Side-chain edits in a nanobody against a Kribbella sigma-70 region 4 protein

The target is an RNA polymerase sigma-70 region 4 domain-containing protein from Kribbella.

Target sequence: MSYDRALVEHLLPTLWDPGAVYGVPVPTAPPADMPKGSTNKKEGNVLFAHLADIRAGWFETDLTDNERRALLLRFGLDWTESEIATNQGTSQSRISVRLYTGVGKIVAQLNGGEFVEDAA

Starting nanobody, numbered sequentially along the chain: QVQLVESGGGSAQPGGSLRLSCAVSGSDFSILMAGWFRQAPGKQRELVARISSPRGKKNYADSVKGRFTISRDNGWNTVYLQSNSLKPEDSAVYYCNVMELDDENLIILQYWGQGTQVTVSS

The two are predicted to dock like this:
């Protein structure tokens, strides 16, 4: 499966959606039986493949700490680039570049080394 | 240890009100996003209301819009759900959910309360 920037940006928020218990680790909650992460059942297999891939990409991509923090704030908490810039003591334009670079690294990771999909 | 303590649940008559509270203790953190979810027996857990920092943006499920209000106390880490005009279909276990950024490990942590029962008799 080939990934582009738009798809990665669409998938990243699912890592931290409270209703998508299959995203990032949850330290205290009982997450295992949250069925809503499976939108429509007809498209569930493709969606699960994308969710598995974005999770692997998030953890395996060699992001800098600044890139990882910016991506978390932007896609995990839906902060604007201006809010992130204030939080990190930098300009909005530097945050925009940092996000662009971070997403680009994830795209490259997902296209460069893993099985794209073998569920067929 | 981070702990979430829900309170304010109980029984209500149709048209009545309850105020749910979620107190967060055990860490020195700002709540970055918090919400209330509910689950009735045999049903999926569903979002009721969510509030985010720093903008204070609020989102509600269609089924509670206009009747429920989420808010937070800026003086300490507490999140409220004011539940007005209660209906029997609002009966469920209500769970508080909070999210924080663990800046040291660069992850988003999620915490869930143990739940508080709301029962609206018909």
């Amino acid at each position: 499966m080939s990934y582009d920037r738009a798809l990665v940006e669409h998938l990243l928020p699912t890592l931290w959606d409270p209703g998508a218990v299959y995203g990032v680790p949850v330290p205290t909650a009982p997450p295992a039986d949250m069925p809503k992460g499976s939108t429509n059942k007809k498209e569930g297999n493709v969606l699960f493949a994308h969710l598995a891939d974005i999770r692997a990409g998030w953890f395996e991509t060699d992001l800098t700490d600044n890139e990882r923090r910016a991506l978390l704030l932007r896609f995990g908490l839906d902060w604007t680039e201006s809010e992130i810039a204030t939080n990190q003591g930098t300009s909005q334009s530097r945050i925009s570049v940092r996000l662009y670079t971070g997403v680009g690294k994830i795209v490259a990771q997902l296209n460069g080394g893993e099985f794209v999909e073998d569920a067929a | 240890q981070v702990q979430l303590v829900e309170s304010g649940g109980g029984s209500a008559q149709p048209g009545g009100s309850l105020r749910l509270s979620c107190a967060v203790s055990g860490s020195d953190f700002s709540i970055l996003m918090a919400g209330w979810f509910r689950q009735a027996p045999g049903k999926q857990r569903e979002l009721v209301a969510r509030i985010s920092s720093p903008r204070g943006k609020k989102n509600y499920a269609d089924s509670v819009k206009g009747r429920f209000t989420i808010s937070r106390d800026n003086g300490w880490n507490t999140v409220y759900l004011q539940s007005n005009s209660l209906k029997p279909e609002d009966s469920a276990v209500y769970y508080c959910n909070v999210m924080e950024l663990d800046d040291e490990n660069l992850i988003i942590l999620q915490y869930w309360g143990q739940g508080t029962q709301v029962t609206v008799s018909s």

Every structure and binding outcome here comes from a computed prediction, with nothing measured.

The first design makes the edit D103->W in CDR3, and as a result predicted affinity for the target is lost. Binder D103 lies against target R69 and forms a salt bridge with it, whereas the tryptophan variant cannot be placed reliably on the target. The missing negative charge is a likely cause, though the bulky ring may also matter. The starting nanobody remains the parent sequence, on which the next edit is made.

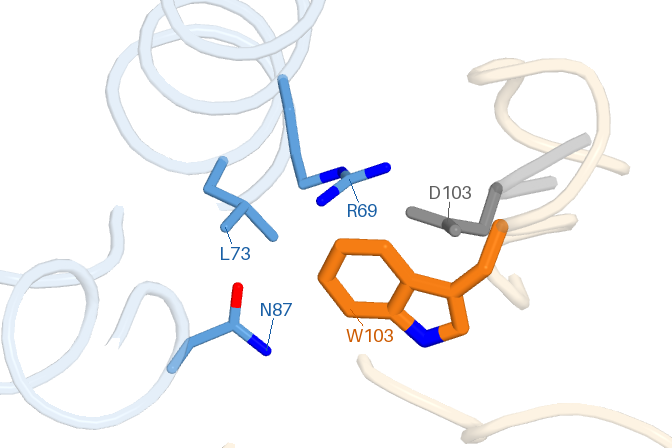
D103->W, with the old side chain in gray, the new one in orange and target R69, L73 and N87 in blue. In every panel, a dashed line is a polar contact in that particular model; a bond that most other predictions lack is treated as absent in the text.

Carrying D103->M/Y111->H, both in CDR3, the nanobody is predicted to bind worse than the parent sequence. Binder Y111 has no consistent target contact, methionine cannot replace the salt bridge to target R69, and the variant's binding mode is uncertain. The edits are not tested separately, but the result fits the idea that position 103 needs its charge. Neither is kept.

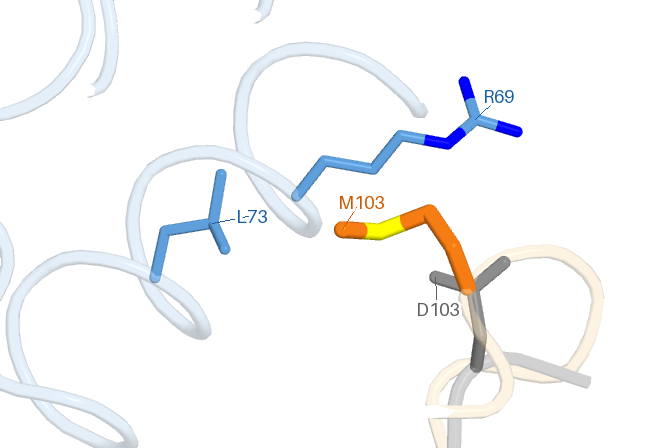
D103->M beside target R69 and L73.

With N97->R introduced at the base of CDR3, computed affinity holds about steady. The asparagine grazes target P18, and the arginine grazes target W16 instead. The nanobody also shifts, so that its L32 meets target W79 and its R50 pairs with target D78, while its M99 leaves target P18. These changes may roughly cancel, and the parent sequence keeps N97.

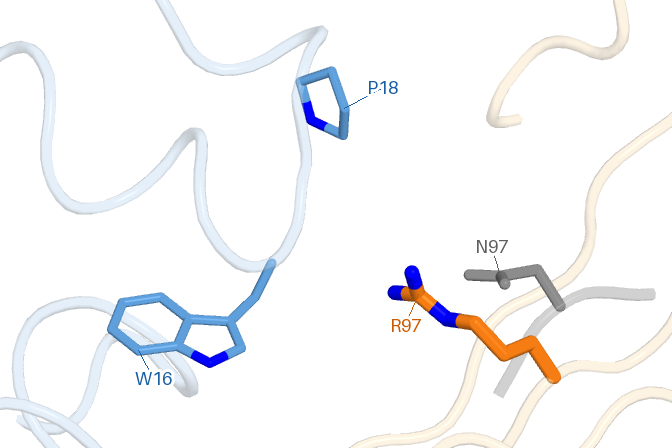
N97->R near target W16 and P18.

As a result of I108->K in CDR3, the nanobody loses predicted affinity. The isoleucine rests on a largely nonpolar patch formed by target W16, L72, G76 and L77. The lysine variant has no dependable bound structure, plausibly because burying a charge there costs hydration without supplying a partner. I108 stays.

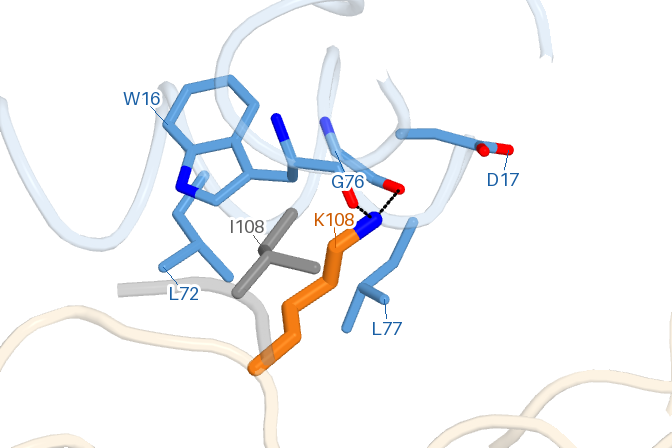
I108->K among target W16, D17, L72, G76 and L77.

The design carrying Q110->L in CDR3 is expected to bind more weakly than the parent sequence. Binder Q110 only brushes target W16 and P18, and with leucine the docking becomes uncertain. Such light contacts do not explain the loss, although the glutamine amide offers hydrogen bonding that leucine lacks. The edit is dropped.

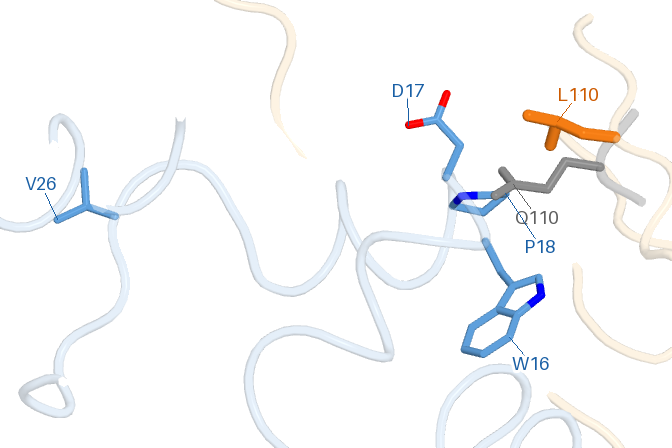
Q110->L with target W16, D17, P18 and V26.

With I108->V introduced, modelled affinity falls sharply. Valine keeps the branched, hydrophobic character of isoleucine and is just one carbon smaller, yet no convincing complex emerges. Together with the lysine result, this suggests that the patch of target W16, L72, G76 and L77 needs to be filled closely, and that being nonpolar is not enough. I108 is retained.

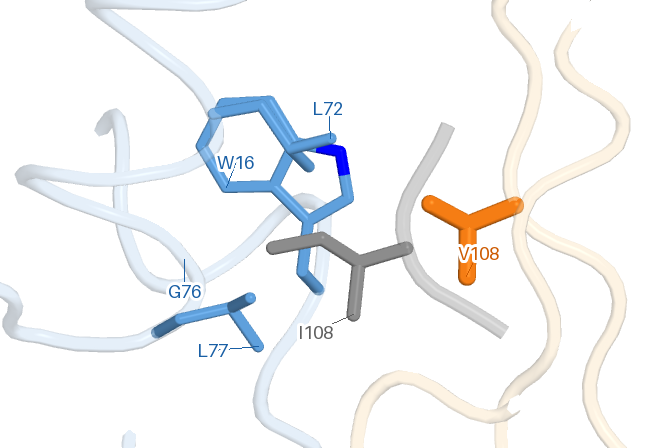
I108->V against target W16, L72, G76 and L77.

As a result of K57->R in CDR2, predicted affinity is gained. The lysine hardly reaches target D78, but the arginine forms salt bridges with target D78 and E83 and a hydrogen bond to the D78 backbone. Since the charge is unchanged, the benefit probably comes from the longer reach and broad guanidinium group, which can serve several acceptors at once. Elsewhere, binder L32 settles against target W79 and binder R50 pairs with target D17. This design becomes the parent sequence.

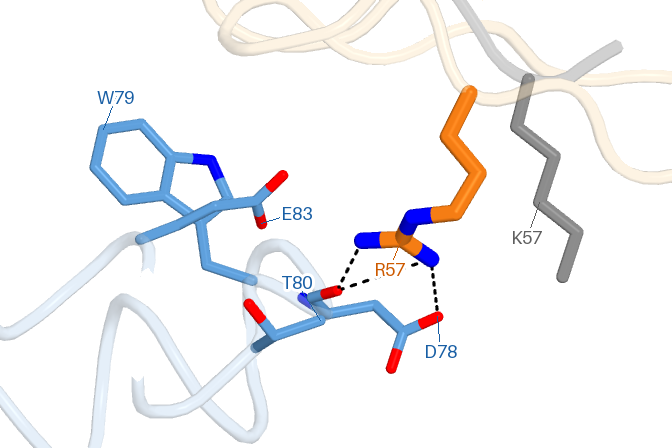
K57->R with target D78, W79, T80 and E83.

Carrying R57->L, the nanobody is predicted to bind far worse than the new parent sequence. Leucine can neither pair with target D78 and E83 nor donate a side-chain hydrogen bond, and the variant has no trustworthy placement. A short, greasy side chain appears ill suited to this acidic spot, so R57 stays.

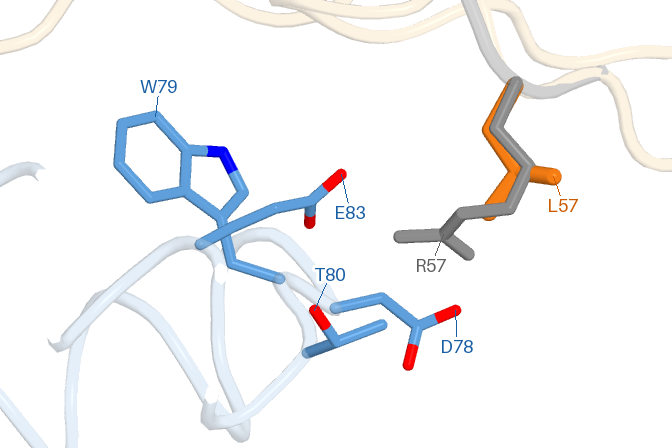
R57->L, with the variant laid onto the earlier design's pose, near target D78, W79, T80 and E83.

With L101->I introduced in CDR3, computed affinity falls. In the current parent sequence the leucine only skims target L72 and L73, and isoleucine does the same. Binder S53 gains a backbone hydrogen bond to target W79, but binder D103 loses its close packing against target R69. Moving the branch nearer the backbone may disturb the loop without filling more space. The edit is not carried forward.

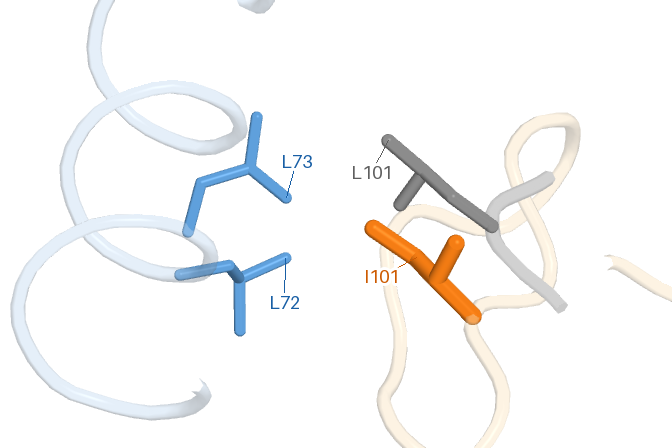
L101->I beside target L72 and L73.

As a result of L101->F at the same position, the nanobody gains predicted affinity. Where leucine makes glancing contact, the phenylalanine lies against target R69, L72, L73 and L77. The larger ring seems to cover a helical surface that neither leucine nor isoleucine fills, and this apparently outweighs the lost contact between binder L106 and target R68. F101 joins R57 in the parent sequence.

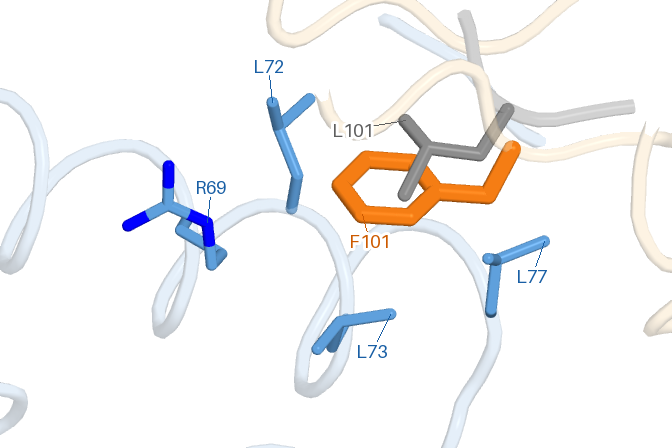
L101->F among target R69, L72, L73 and L77.

The design carrying M33->Y in CDR1 is modelled as binding far worse than the parent sequence. Both side chains contact target L77, and the tyrosine even adds a hydrogen bond to target D17, so the contacts do not account for the result. A rigid ring may fit less comfortably than flexible methionine, and an extra hydrogen bond need not repay that cost. M33 is kept.

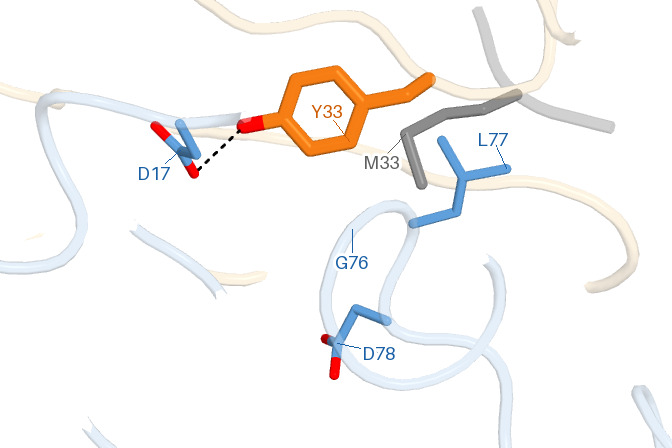
M33->Y with target D17, G76, L77 and D78.

With I108->L introduced, predicted affinity drops. Leucine reaches the same target residues as isoleucine, namely W16, L72, G76 and L77, but the surrounding interface changes. Binder L106 regains target R68, while binder F37 leaves target G19, binder F101 leaves target L77, and binder R57 loses its salt bridge to target D78. The isomers are equal in size, so shape probably matters here, perhaps by setting how the whole nanobody sits. I108 stays again.

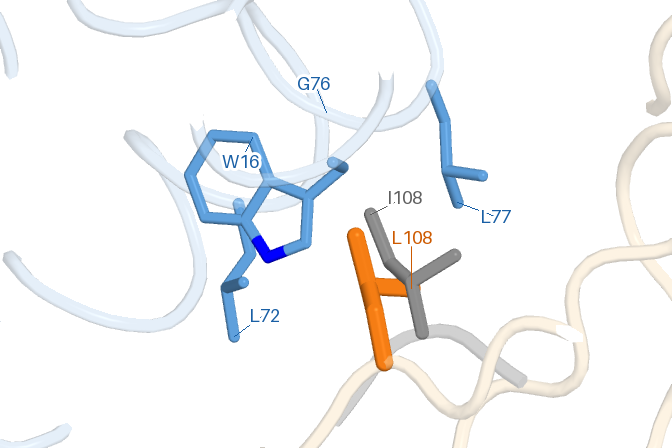
I108->L against target W16, L72, G76 and L77.

As a result of R57->L, now made with F101 present, a large amount of predicted affinity is lost. This time the complex can be modelled, and it shows leucine in marginal contact with target D78. The salt bridges to target D78 and E83 and the backbone hydrogen bond are gone, and binder F101 also slips off target L77. The aromatic packing in CDR3 does not seem to make these polar contacts dispensable, and R57 remains.

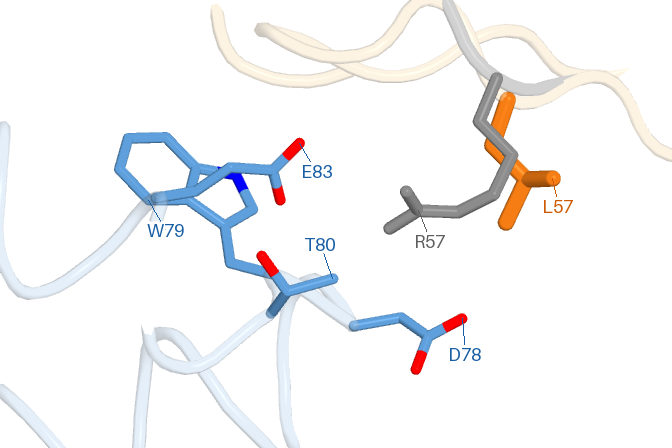
R57->L beside target D78, W79, T80 and E83.

Carrying R50->H in CDR2, the nanobody is expected to bind much more weakly than the parent sequence. The arginine forms a salt bridge with target D17, whereas the shorter, mostly neutral histidine rests against D17 and hydrogen bonds to it. The nanobody shifts, bringing its L106 onto target R68 but breaking the salt bridge between its R55 and target E83. Both charge and reach probably count at position 50, which stays arginine.

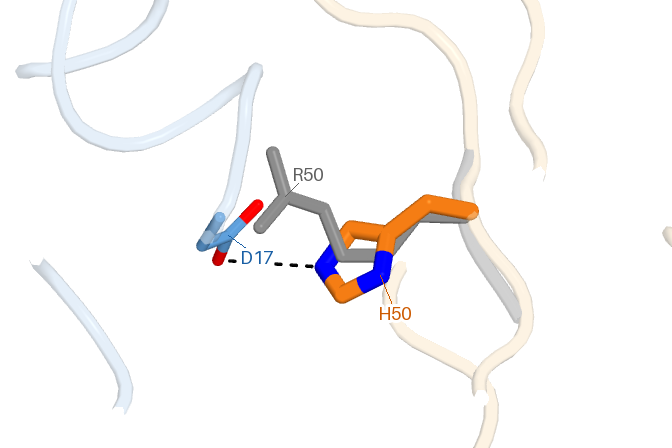
R50->H at target D17, with the old binder laid onto the new pose.

With L106->Q introduced in CDR3, computed affinity falls steeply. The leucine lies along target D65 and R69, and the glutamine variant has no well-defined binding mode. Charged neighbours might seem to invite a polar side chain, but they also have nonpolar carbon stems, and those may be what leucine uses. L106 is retained.

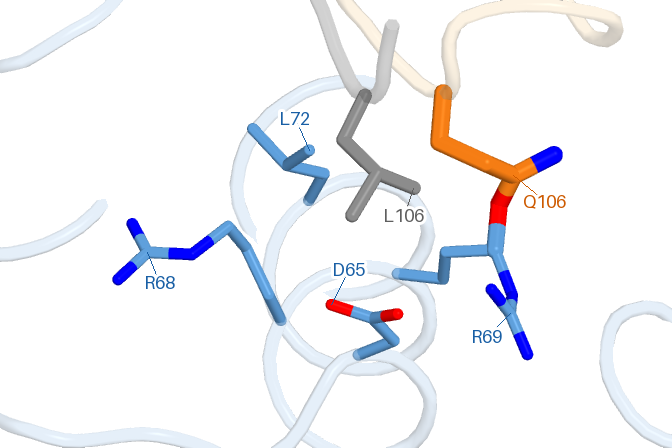
L106->Q near target D65, R68, R69 and L72.

As a result of L32->S/S52->I, in CDR1 and CDR2 respectively, predicted affinity is gained. Binder S32 keeps the contacts that leucine makes with target L77 and W79. At position 52, a serine that just brushes target L77 gives way to an isoleucine seated against target D78. Binder R55 also gains a hydrogen bond to target S82, while binder R57 gives up its salt bridge to target D78. Added packing at 52 could help, as could less bulk at 32, but neither edit can be credited alone. Both enter the parent sequence.

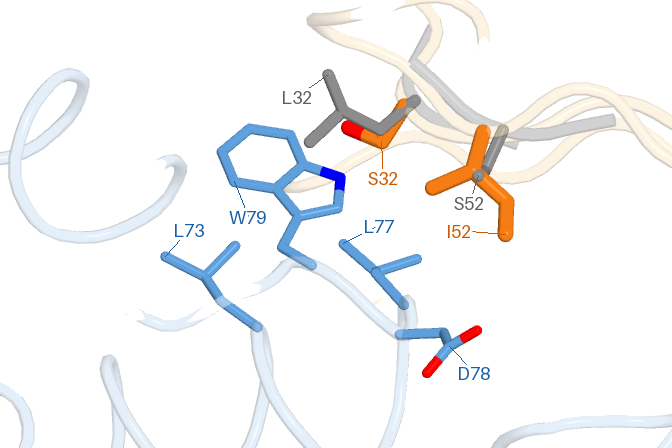
L32->S/S52->I with target L73, L77, D78 and W79.

Carrying I107->R in CDR3, the nanobody is predicted to bind much like the parent sequence. Either side chain makes only faint contact with target L72, so this position probably faces mostly solvent, where a charge is easily accommodated. The salt bridge from binder R57 to target D78 returns without a clear benefit, and the edit is not adopted.

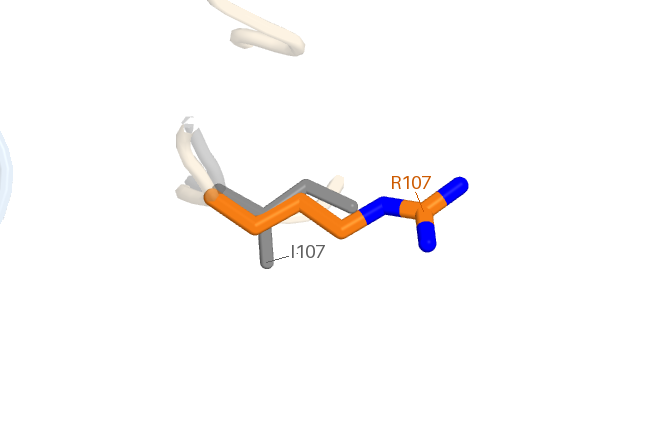
I107->R, with no target residue close enough to be drawn.

The best design overall carries L32->S/S52->I/K57->R/L101->F. It is predicted to bind far better than the starting nanobody, and its interface is modelled with confidence.

Final sequence: QVQLVESGGGSAQPGGSLRLSCAVSGSDFSISMAGWFRQAPGKQRELVARIISPRGRKNYADSVKGRFTISRDNGWNTVYLQSNSLKPEDSAVYYCNVMEFDDENLIILQYWGQGTQVTVSS

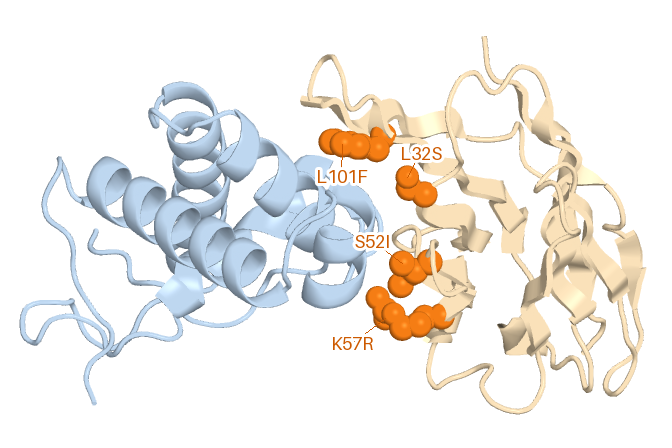
The whole final complex, with the target in pale blue, the binder in pale orange and the side chains that differ from the start as orange spheres.

For this target, the predictions favor closely fitted hydrophobic side chains over the helical surface made by its W16, L72, L73, G76 and L77. Binder position 101 does best with phenylalanine among the residues tried, and 108 with isoleucine, while M33 and M99 add to the cover over target L77. Nearby, binder L106 lies along target D65 and R69. Binder F37, M99, Q110 and W112 gather around target P18, and in the final complex Q110 also hydrogen bonds to the backbone of target W16.

Around that core, the predictions favor complementary charges with enough reach: arginine at binder 50 for target D17, arginine at 57 for target E83 and the D78 backbone, and aspartate at 103 for target R69. Binder P54 and R55 extend the contact across target W79, S82 and E83. Serine at 32 and isoleucine at 52 are favored as a pair, next to target L77, D78 and W79.

The predictions argue against removing the charges at binder 50, 57 or 103, putting a polar residue at 106, or replacing Q110 with leucine or M33 with tyrosine. They also disfavor lysine at 108, and even mild-looking swaps such as valine or leucine there and isoleucine at 101. Arginine is tolerated at the lightly engaged positions 97 and 107, but brings no clear predicted gain.